Student: The target is a Rieske domain-containing protein: MWVKVLDSAPKEGTMVKVTADDKNLFVTMNNGTLYAAENRCPHEDIELTLGCLKGNRVKCSLHGYSFDLVTGDSSEEDVDNMLTYPVKQENNEIYIEV
The starting minibinder is: GYEELFEEFFELVVEKFEEELNDEDVRLLRRVLQDGDADALLELQDRLSEGAFEGVMYYIRGYMAADDEEEFAELVEEVRQ

Folding the sequences together gives this model.
Amino acid sequence: MWVKVLDSAPKEGTMVKVTADDKNLFVTMNNGTLYAAENRCPHEDIELTLGCLKGNRVKCSLHGYSFDLVTGDSSEEDVDNMLTYPVKQENNEIYIEV
Amino acid sequence: GYEELFEEFFELVVEKFEEELNDEDVRLLRRVLQDGDADALLELQDRLSEGAFEGVMYYIRGYMAADDEEEFAELVEEVRQ
Repeated sequence: MWVKVLDSAPKEGTMVKVTADDKNLFVTMNNGTLYAAENRCPHEDIELTLGCLKGNRVKCSLHGYSFDLVTGDSSEEDVDNMLTYPVKQENNEIYIEV
Repeated sequence: GYEELFEEFFELVVEKFEEELNDEDVRLLRRVLQDGDADALLELQDRLSEGAFEGVMYYIRGYMAADDEEEFAELVEEVRQ
């Protein structure tokens, strides 16, 4: 099910907190591509929007944990992956599939 | 070295927000930056106004993003200005 979450794409390099189907998610525009994921760090249980973007990864912890925006792959073997979600733009509006 | 650079960074950030940060907030900020203390970060979020927290977070994110001493030195130079 596709849920509208934003009227327009986030500014390049920013993360925007959104809610879809009672899930706390974020949308980001990184290097011209849209990504969406659960807004919760698997390790620290804090919101990823409190972190930063570096390359094609989101960093959530000052201990160097990061997650791939495409796959959700954690930088650490013993840390669970970030949950990613399909995202699209139609008629300027942003939708996430939940 | 890196320790001198860190102390300069920390002092500059604290000075920049001296009207918003009390002594306990400053201690929490040091734990966030030096120890990677996520609980201290959440406590700062609860204690500070939204505007103050957003301002401090800009510099915390800069610190998170610096992968080596050279990148960190660039951040410190930005804060000096």
Where do they meet?

Tutor: The structures and binding effects here are all predictions, not measurements. Binder helices 3 and 4 cover the target's hydrophobic I46, L50 and L62 and its backbone around G51. Alongside, binder D67 and E71 pair with target lysines. Each mutant is compared with the reference, the best design so far.

Student: What's the verdict on A38→S, R61→Y and A65→F together?

Tutor: Unfavourable, with much weaker predicted binding. In the starting binder, helix 3's A38 touches target I46, while helix 4's R61 hydrogen-bonds to the target backbone at T49 and G51, and A65's backbone bonds to target K54. The mutant has no reliable pose, and the blame can't be apportioned.

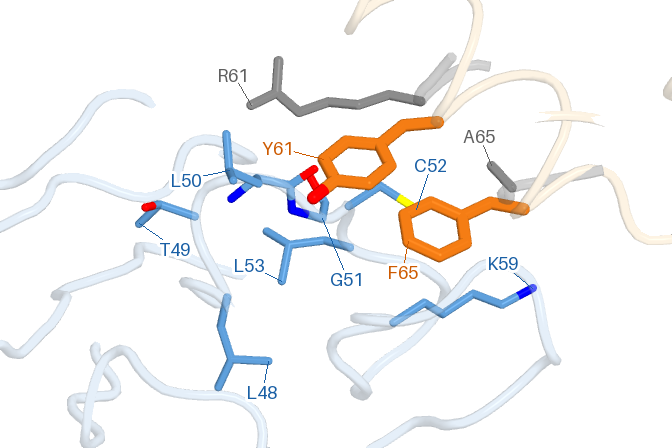
R61→Y and A65→F overlaid on the earlier pose near target T49, G51 and C52, with old side chains gray, new ones orange and target residues blue. Each close-up shows one of several predicted models, with close polar atoms joined by dashes; the description keeps to bonds found in a majority of the models.

Student: How does D67→S compare with the reference?

Tutor: It's predicted to bind more weakly. D67, in a binder loop, forms salt bridges with target K54 and K59. The mutant's placement is uncertain, but serine lacks the charge those lysines probably favour.

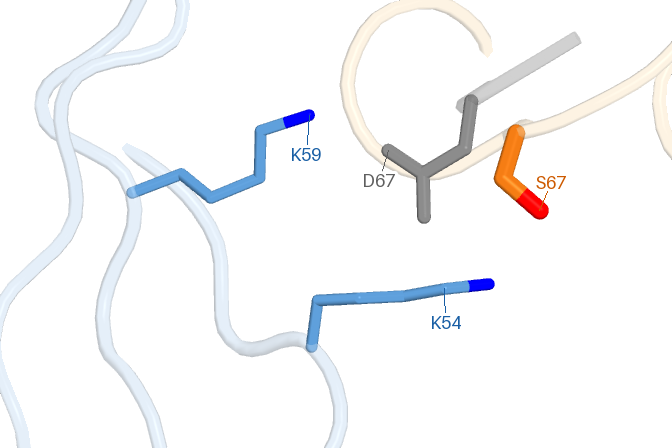
D67→S beside target K54 and K59.

Student: Does combining V32→L, M64→R and D67→V hurt binding?

Tutor: Yes, it's expected to hurt. Binder V32, on helix 2, grazes target L62, and M64, on helix 4, rests against target G51, C52 and L62. No clear pose emerges. Adding positive charge and removing an acid near the target's lysines may both contribute.

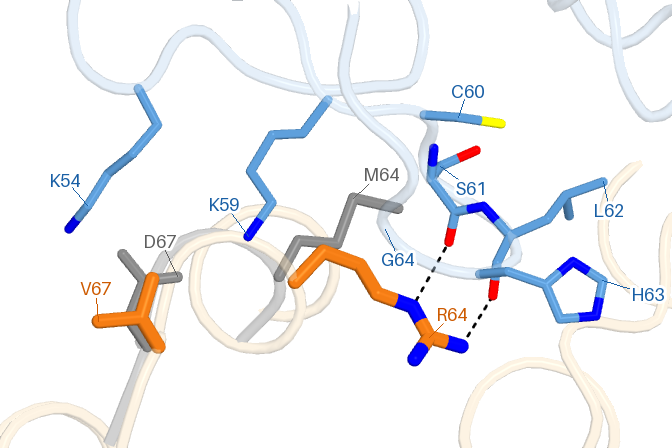
M64→R and D67→V near target K54, K59 and L62.

Student: Would I regret ordering M64→F?

Tutor: Probably; predicted binding gets far worse, and the binder has no dependable placement. A rigid ring may not fit where flexible methionine lies against target G51, C52 and L62.

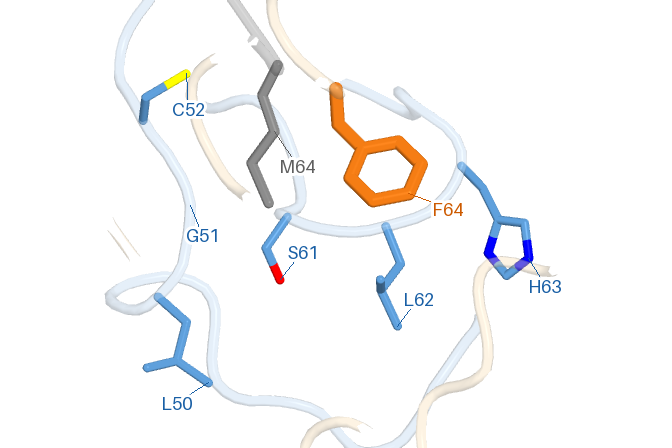
M64→F near target G51, C52 and L62.

Student: I'm thinking about Q34→E. Worth it?

Tutor: Not for binding; little change is expected. Neither residue at this helix 2 position holds a steady target contact. Elsewhere, binder M64 gains contact with target S61, and binder D35 loses its backbone hydrogen bond to target H63. The starting design remains the reference.

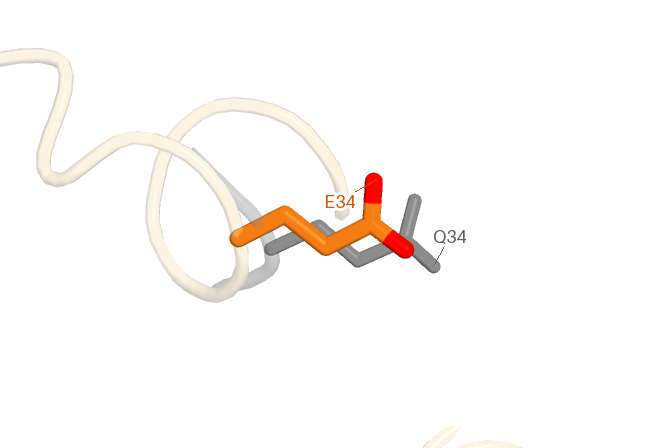
Q34→E, with no target residue close enough to draw.

Student: If I60→Q, M64→N and E71→L were adopted, would they be worth keeping?

Tutor: No, modelled binding declines sharply, without a trustworthy pose. Binder I60, on helix 4, has no stable target contact, but M64 supplies packing and E71, on helix 5, pairs with target K54. Losing either could matter, as could disturbing the binder's fold.

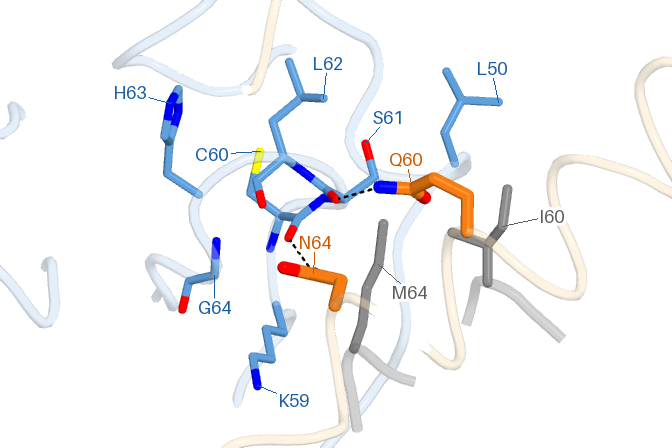
M64→N and I60→Q near target L50, S61 and L62.

Student: What's the verdict on A38→K?

Tutor: Favourable: predicted binding improves. Alanine on helix 3 touches only target I46, whereas lysine hydrogen-bonds to the backbone of target E44 and lies against target L62. Its long chain and polar tip seem to suit this mixed surface. Binder L41 also gains contact with target I46 and L62, and binder R61 bonds to target L50's backbone, though binder M64 leaves target G51 and C52. This becomes the reference.

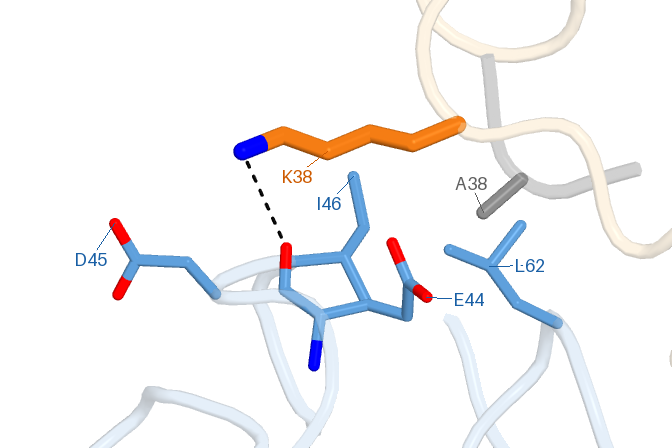
A38→K near target E44, I46 and L62.

Student: How does R61→G bind compared with that reference?

Tutor: Far more weakly, by prediction. Binder R61 bonds to the target backbone at T49, L50 and G51 and packs along that stretch. Glycine has no side chain to do this and may also loosen helix 4. Its pose is unresolved.

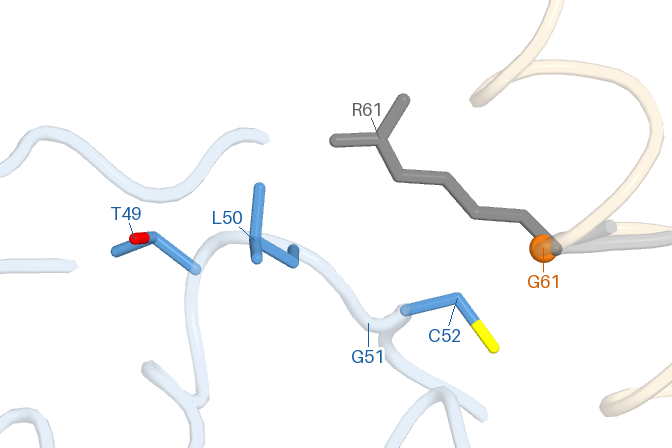
R61→G beside target T49, L50, G51 and C52.

Student: Does K38→R hurt binding?

Tutor: No, computed binding is essentially unchanged. Arginine keeps lysine's contacts with target E44 and L62, and an added bond to target D45's backbone brings no evident benefit. The binder keeps K38.

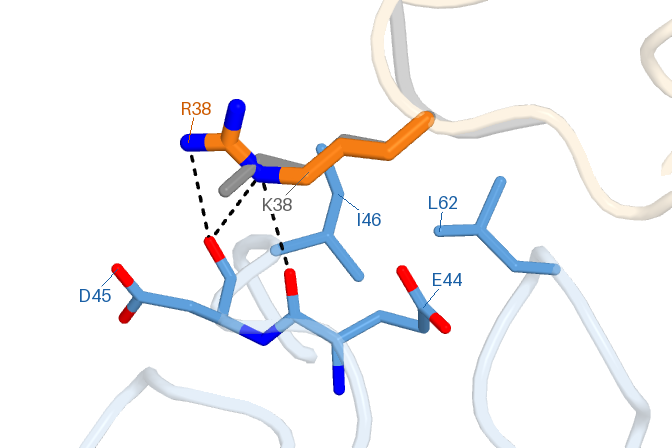
K38→R near target E44, D45 and L62.

Student: Is R61→N something I'd regret ordering?

Tutor: No, it improves predicted binding. Asparagine gives up the bond to target T49, keeps those to the backbone of L50 and G51, and adds one to target S61. Binder M64 loses its backbone bond to target K59. A shorter polar side chain apparently serves here too, and this mutant becomes the reference.

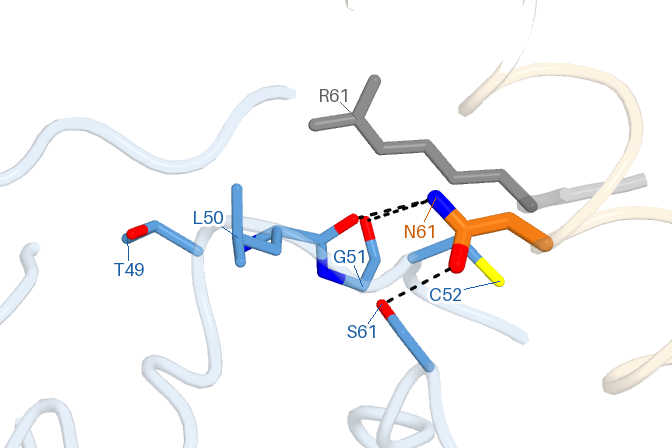
R61→N near target L50, G51 and S61.

Student: What about M64→Q? Worth it?

Tutor: Not for binding; no real change is expected. Like methionine here, glutamine touches target S61, L62 and H63, and it adds hydrogen bonds to the target backbone at L62 and G64. The cost of shedding water from its amide may offset them. The reference stands.

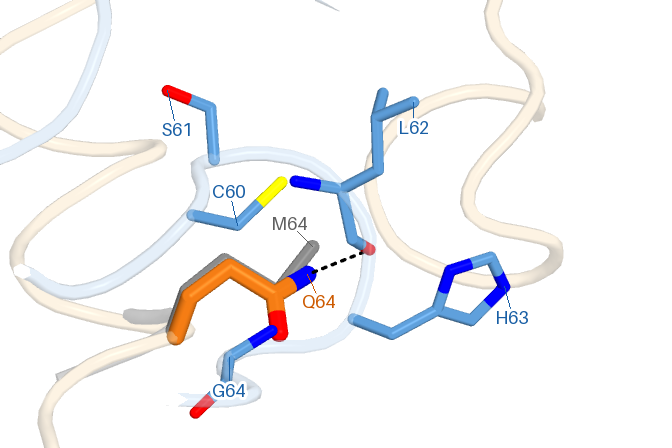
M64→Q beside target S61, L62, H63 and G64.

Student: Would F17→N, N61→R and M64→Q be worth keeping as a set?

Tutor: Yes, modelled binding improves, making this the reference. Position 17, on helix 1, has no steady target contact before or after. Binder R61 regains the bond to target T49, while binder Q64 bonds to the target backbone at S61, L62 and G64 and, through its own backbone, to target K59. Binder D35 recovers its bond to target H63. Arginine and glutamine may complement each other, but no single substitution can take the credit.

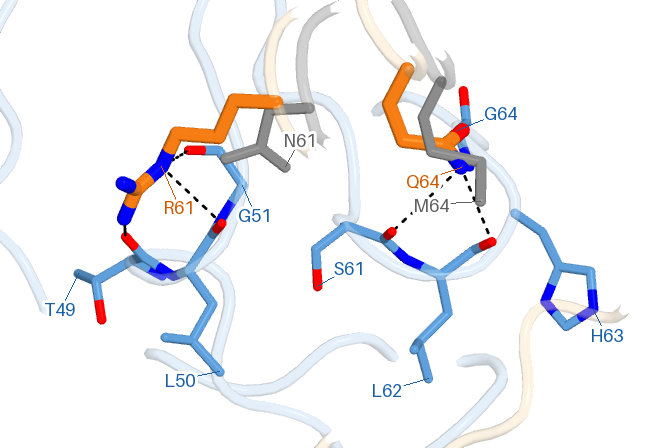
M64→Q and N61→R near target T49, G51, S61 and G64.

Student: What's the verdict on D37→S, L42→Y and Q64→A?

Tutor: Unfavourable, with much weaker binding predicted. Binder loop position 37 still grazes target L62, and position 42, on helix 3, still meets target I46. Alanine loses glutamine's side-chain hydrogen bonds, and binder D35 lets go of target H63. Those losses are plausible causes, though the substitutions aren't separated.

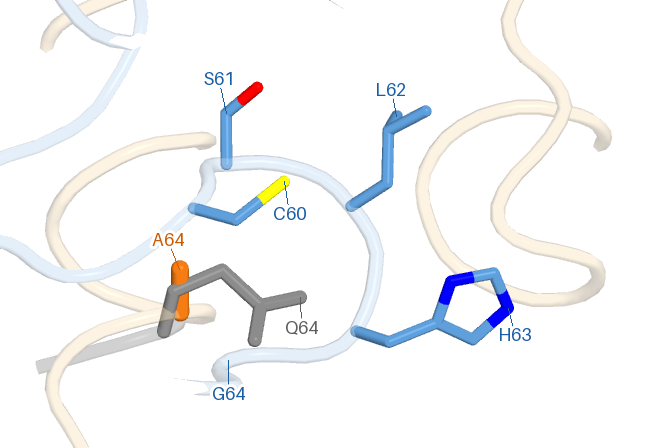
Q64→A beside target S61, L62 and G64.

Student: How does L41→M compare with the reference?

Tutor: It's predicted to bind more tightly, so it's carried forward. Leucine on helix 3 touches target I46 and L62, while methionine touches only L62. Its flexibility might allow a better fit, but the contacts don't explain the gain.

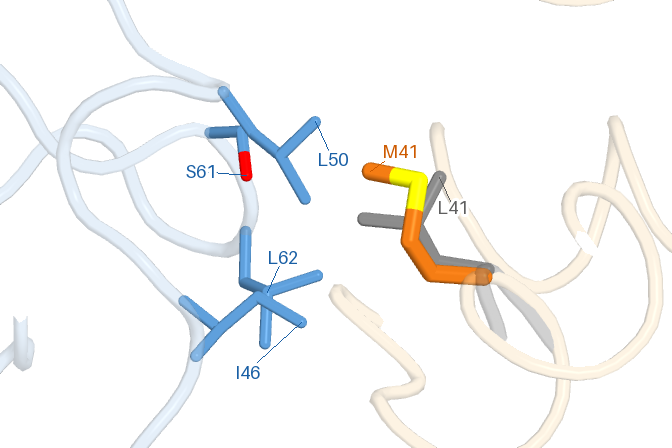
L41→M near target I46 and L62.

Student: Does E71→P hurt binding?

Tutor: Yes, badly, in the prediction. The salt bridge to target K54 disappears, as does packing between binder D67 and that lysine, and between binder Q64 and target G64. Proline may also disturb helix 5.

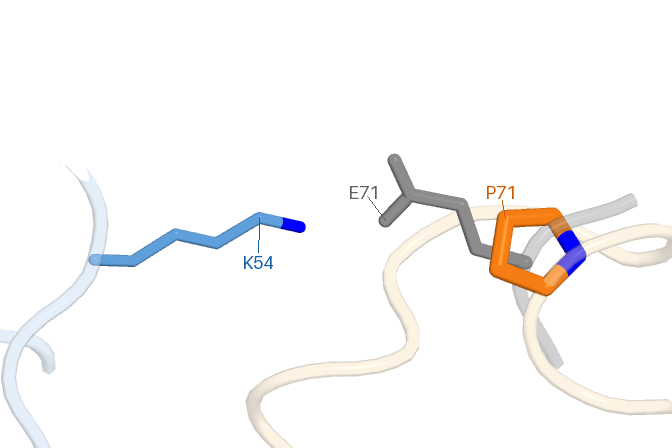
E71→P beside target K54.

Student: Would I regret ordering Q64→Y?

Tutor: Probably; computed binding gets far worse. Tyrosine lies along the target from S61 to G64 but lacks glutamine's bonds to that backbone. Binder L42, F53 and R61 also lose contacts with target I46, L50 and T49 respectively, suggesting that the ring displaces the binder.

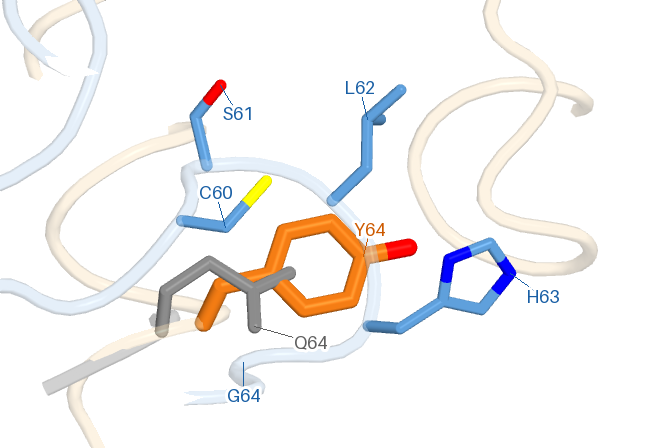
Q64→Y beside target S61, L62, H63 and G64.

Student: I'm considering A65→E. Worth it?

Tutor: Probably not; binding is predicted to fall. This helix 4 position keeps its backbone bond to target K54, and glutamate adds packing against target C52 and K54 but no salt bridge. Partly burying an unpaired charge could be the cost.

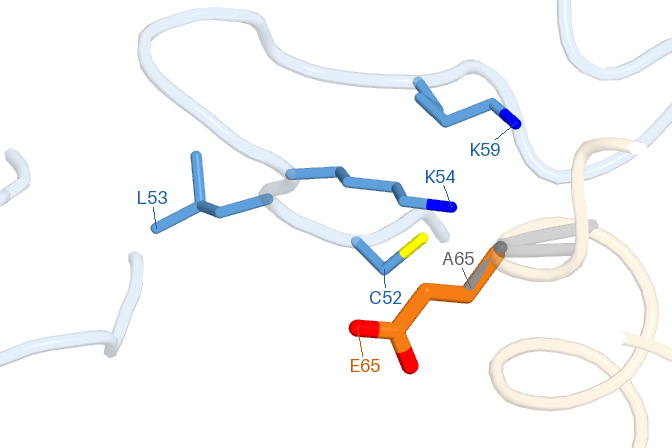
A65→E near target C52, K54 and K59.

Student: Which design comes out best?

Tutor: The one carrying F17→N, A38→K, L41→M and M64→Q, with R61 restored. Its interface is confidently modelled, and its predicted binding is far better than the start's. Its sequence is: GYEELFEEFFELVVEKNEEELNDEDVRLLRRVLQDGDKDAMLELQDRLSEGAFEGVMYYIRGYQAADDEEEFAELVEEVRQ

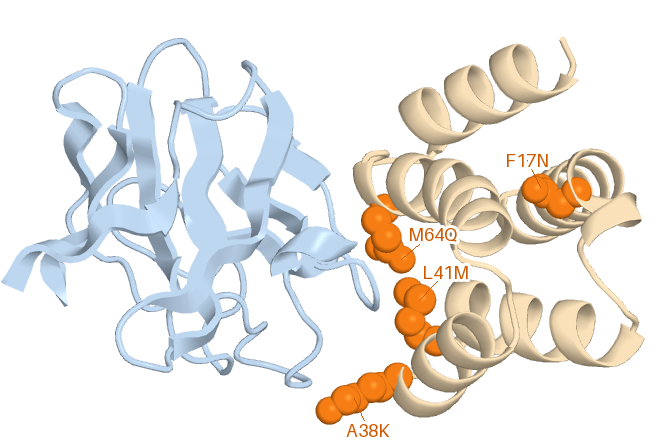
The final complex, with the target pale blue, the binder pale orange and side chains that differ from the start as orange spheres.

Student: So what does this target want from a binder?

Tutor: The predictions favour hydrogen bonds to its exposed backbone, arranged around hydrophobic packing. Binder M41, L42, F53 and M57 cover target L62, I46 and L50. Binder position 38 suits a long lysine or arginine reaching target E44's backbone. Position 61 suits a hydrogen-bond donor, arginine or asparagine depending on context, and position 64 a flexible, unbranched glutamine or methionine. Acids at binder positions 67 and 71 complement target K54 and K59.

The same predictions argue against aromatic rings at binder position 64, glycine at 61, glutamate at 65, proline at 71 and removing the charge at 67.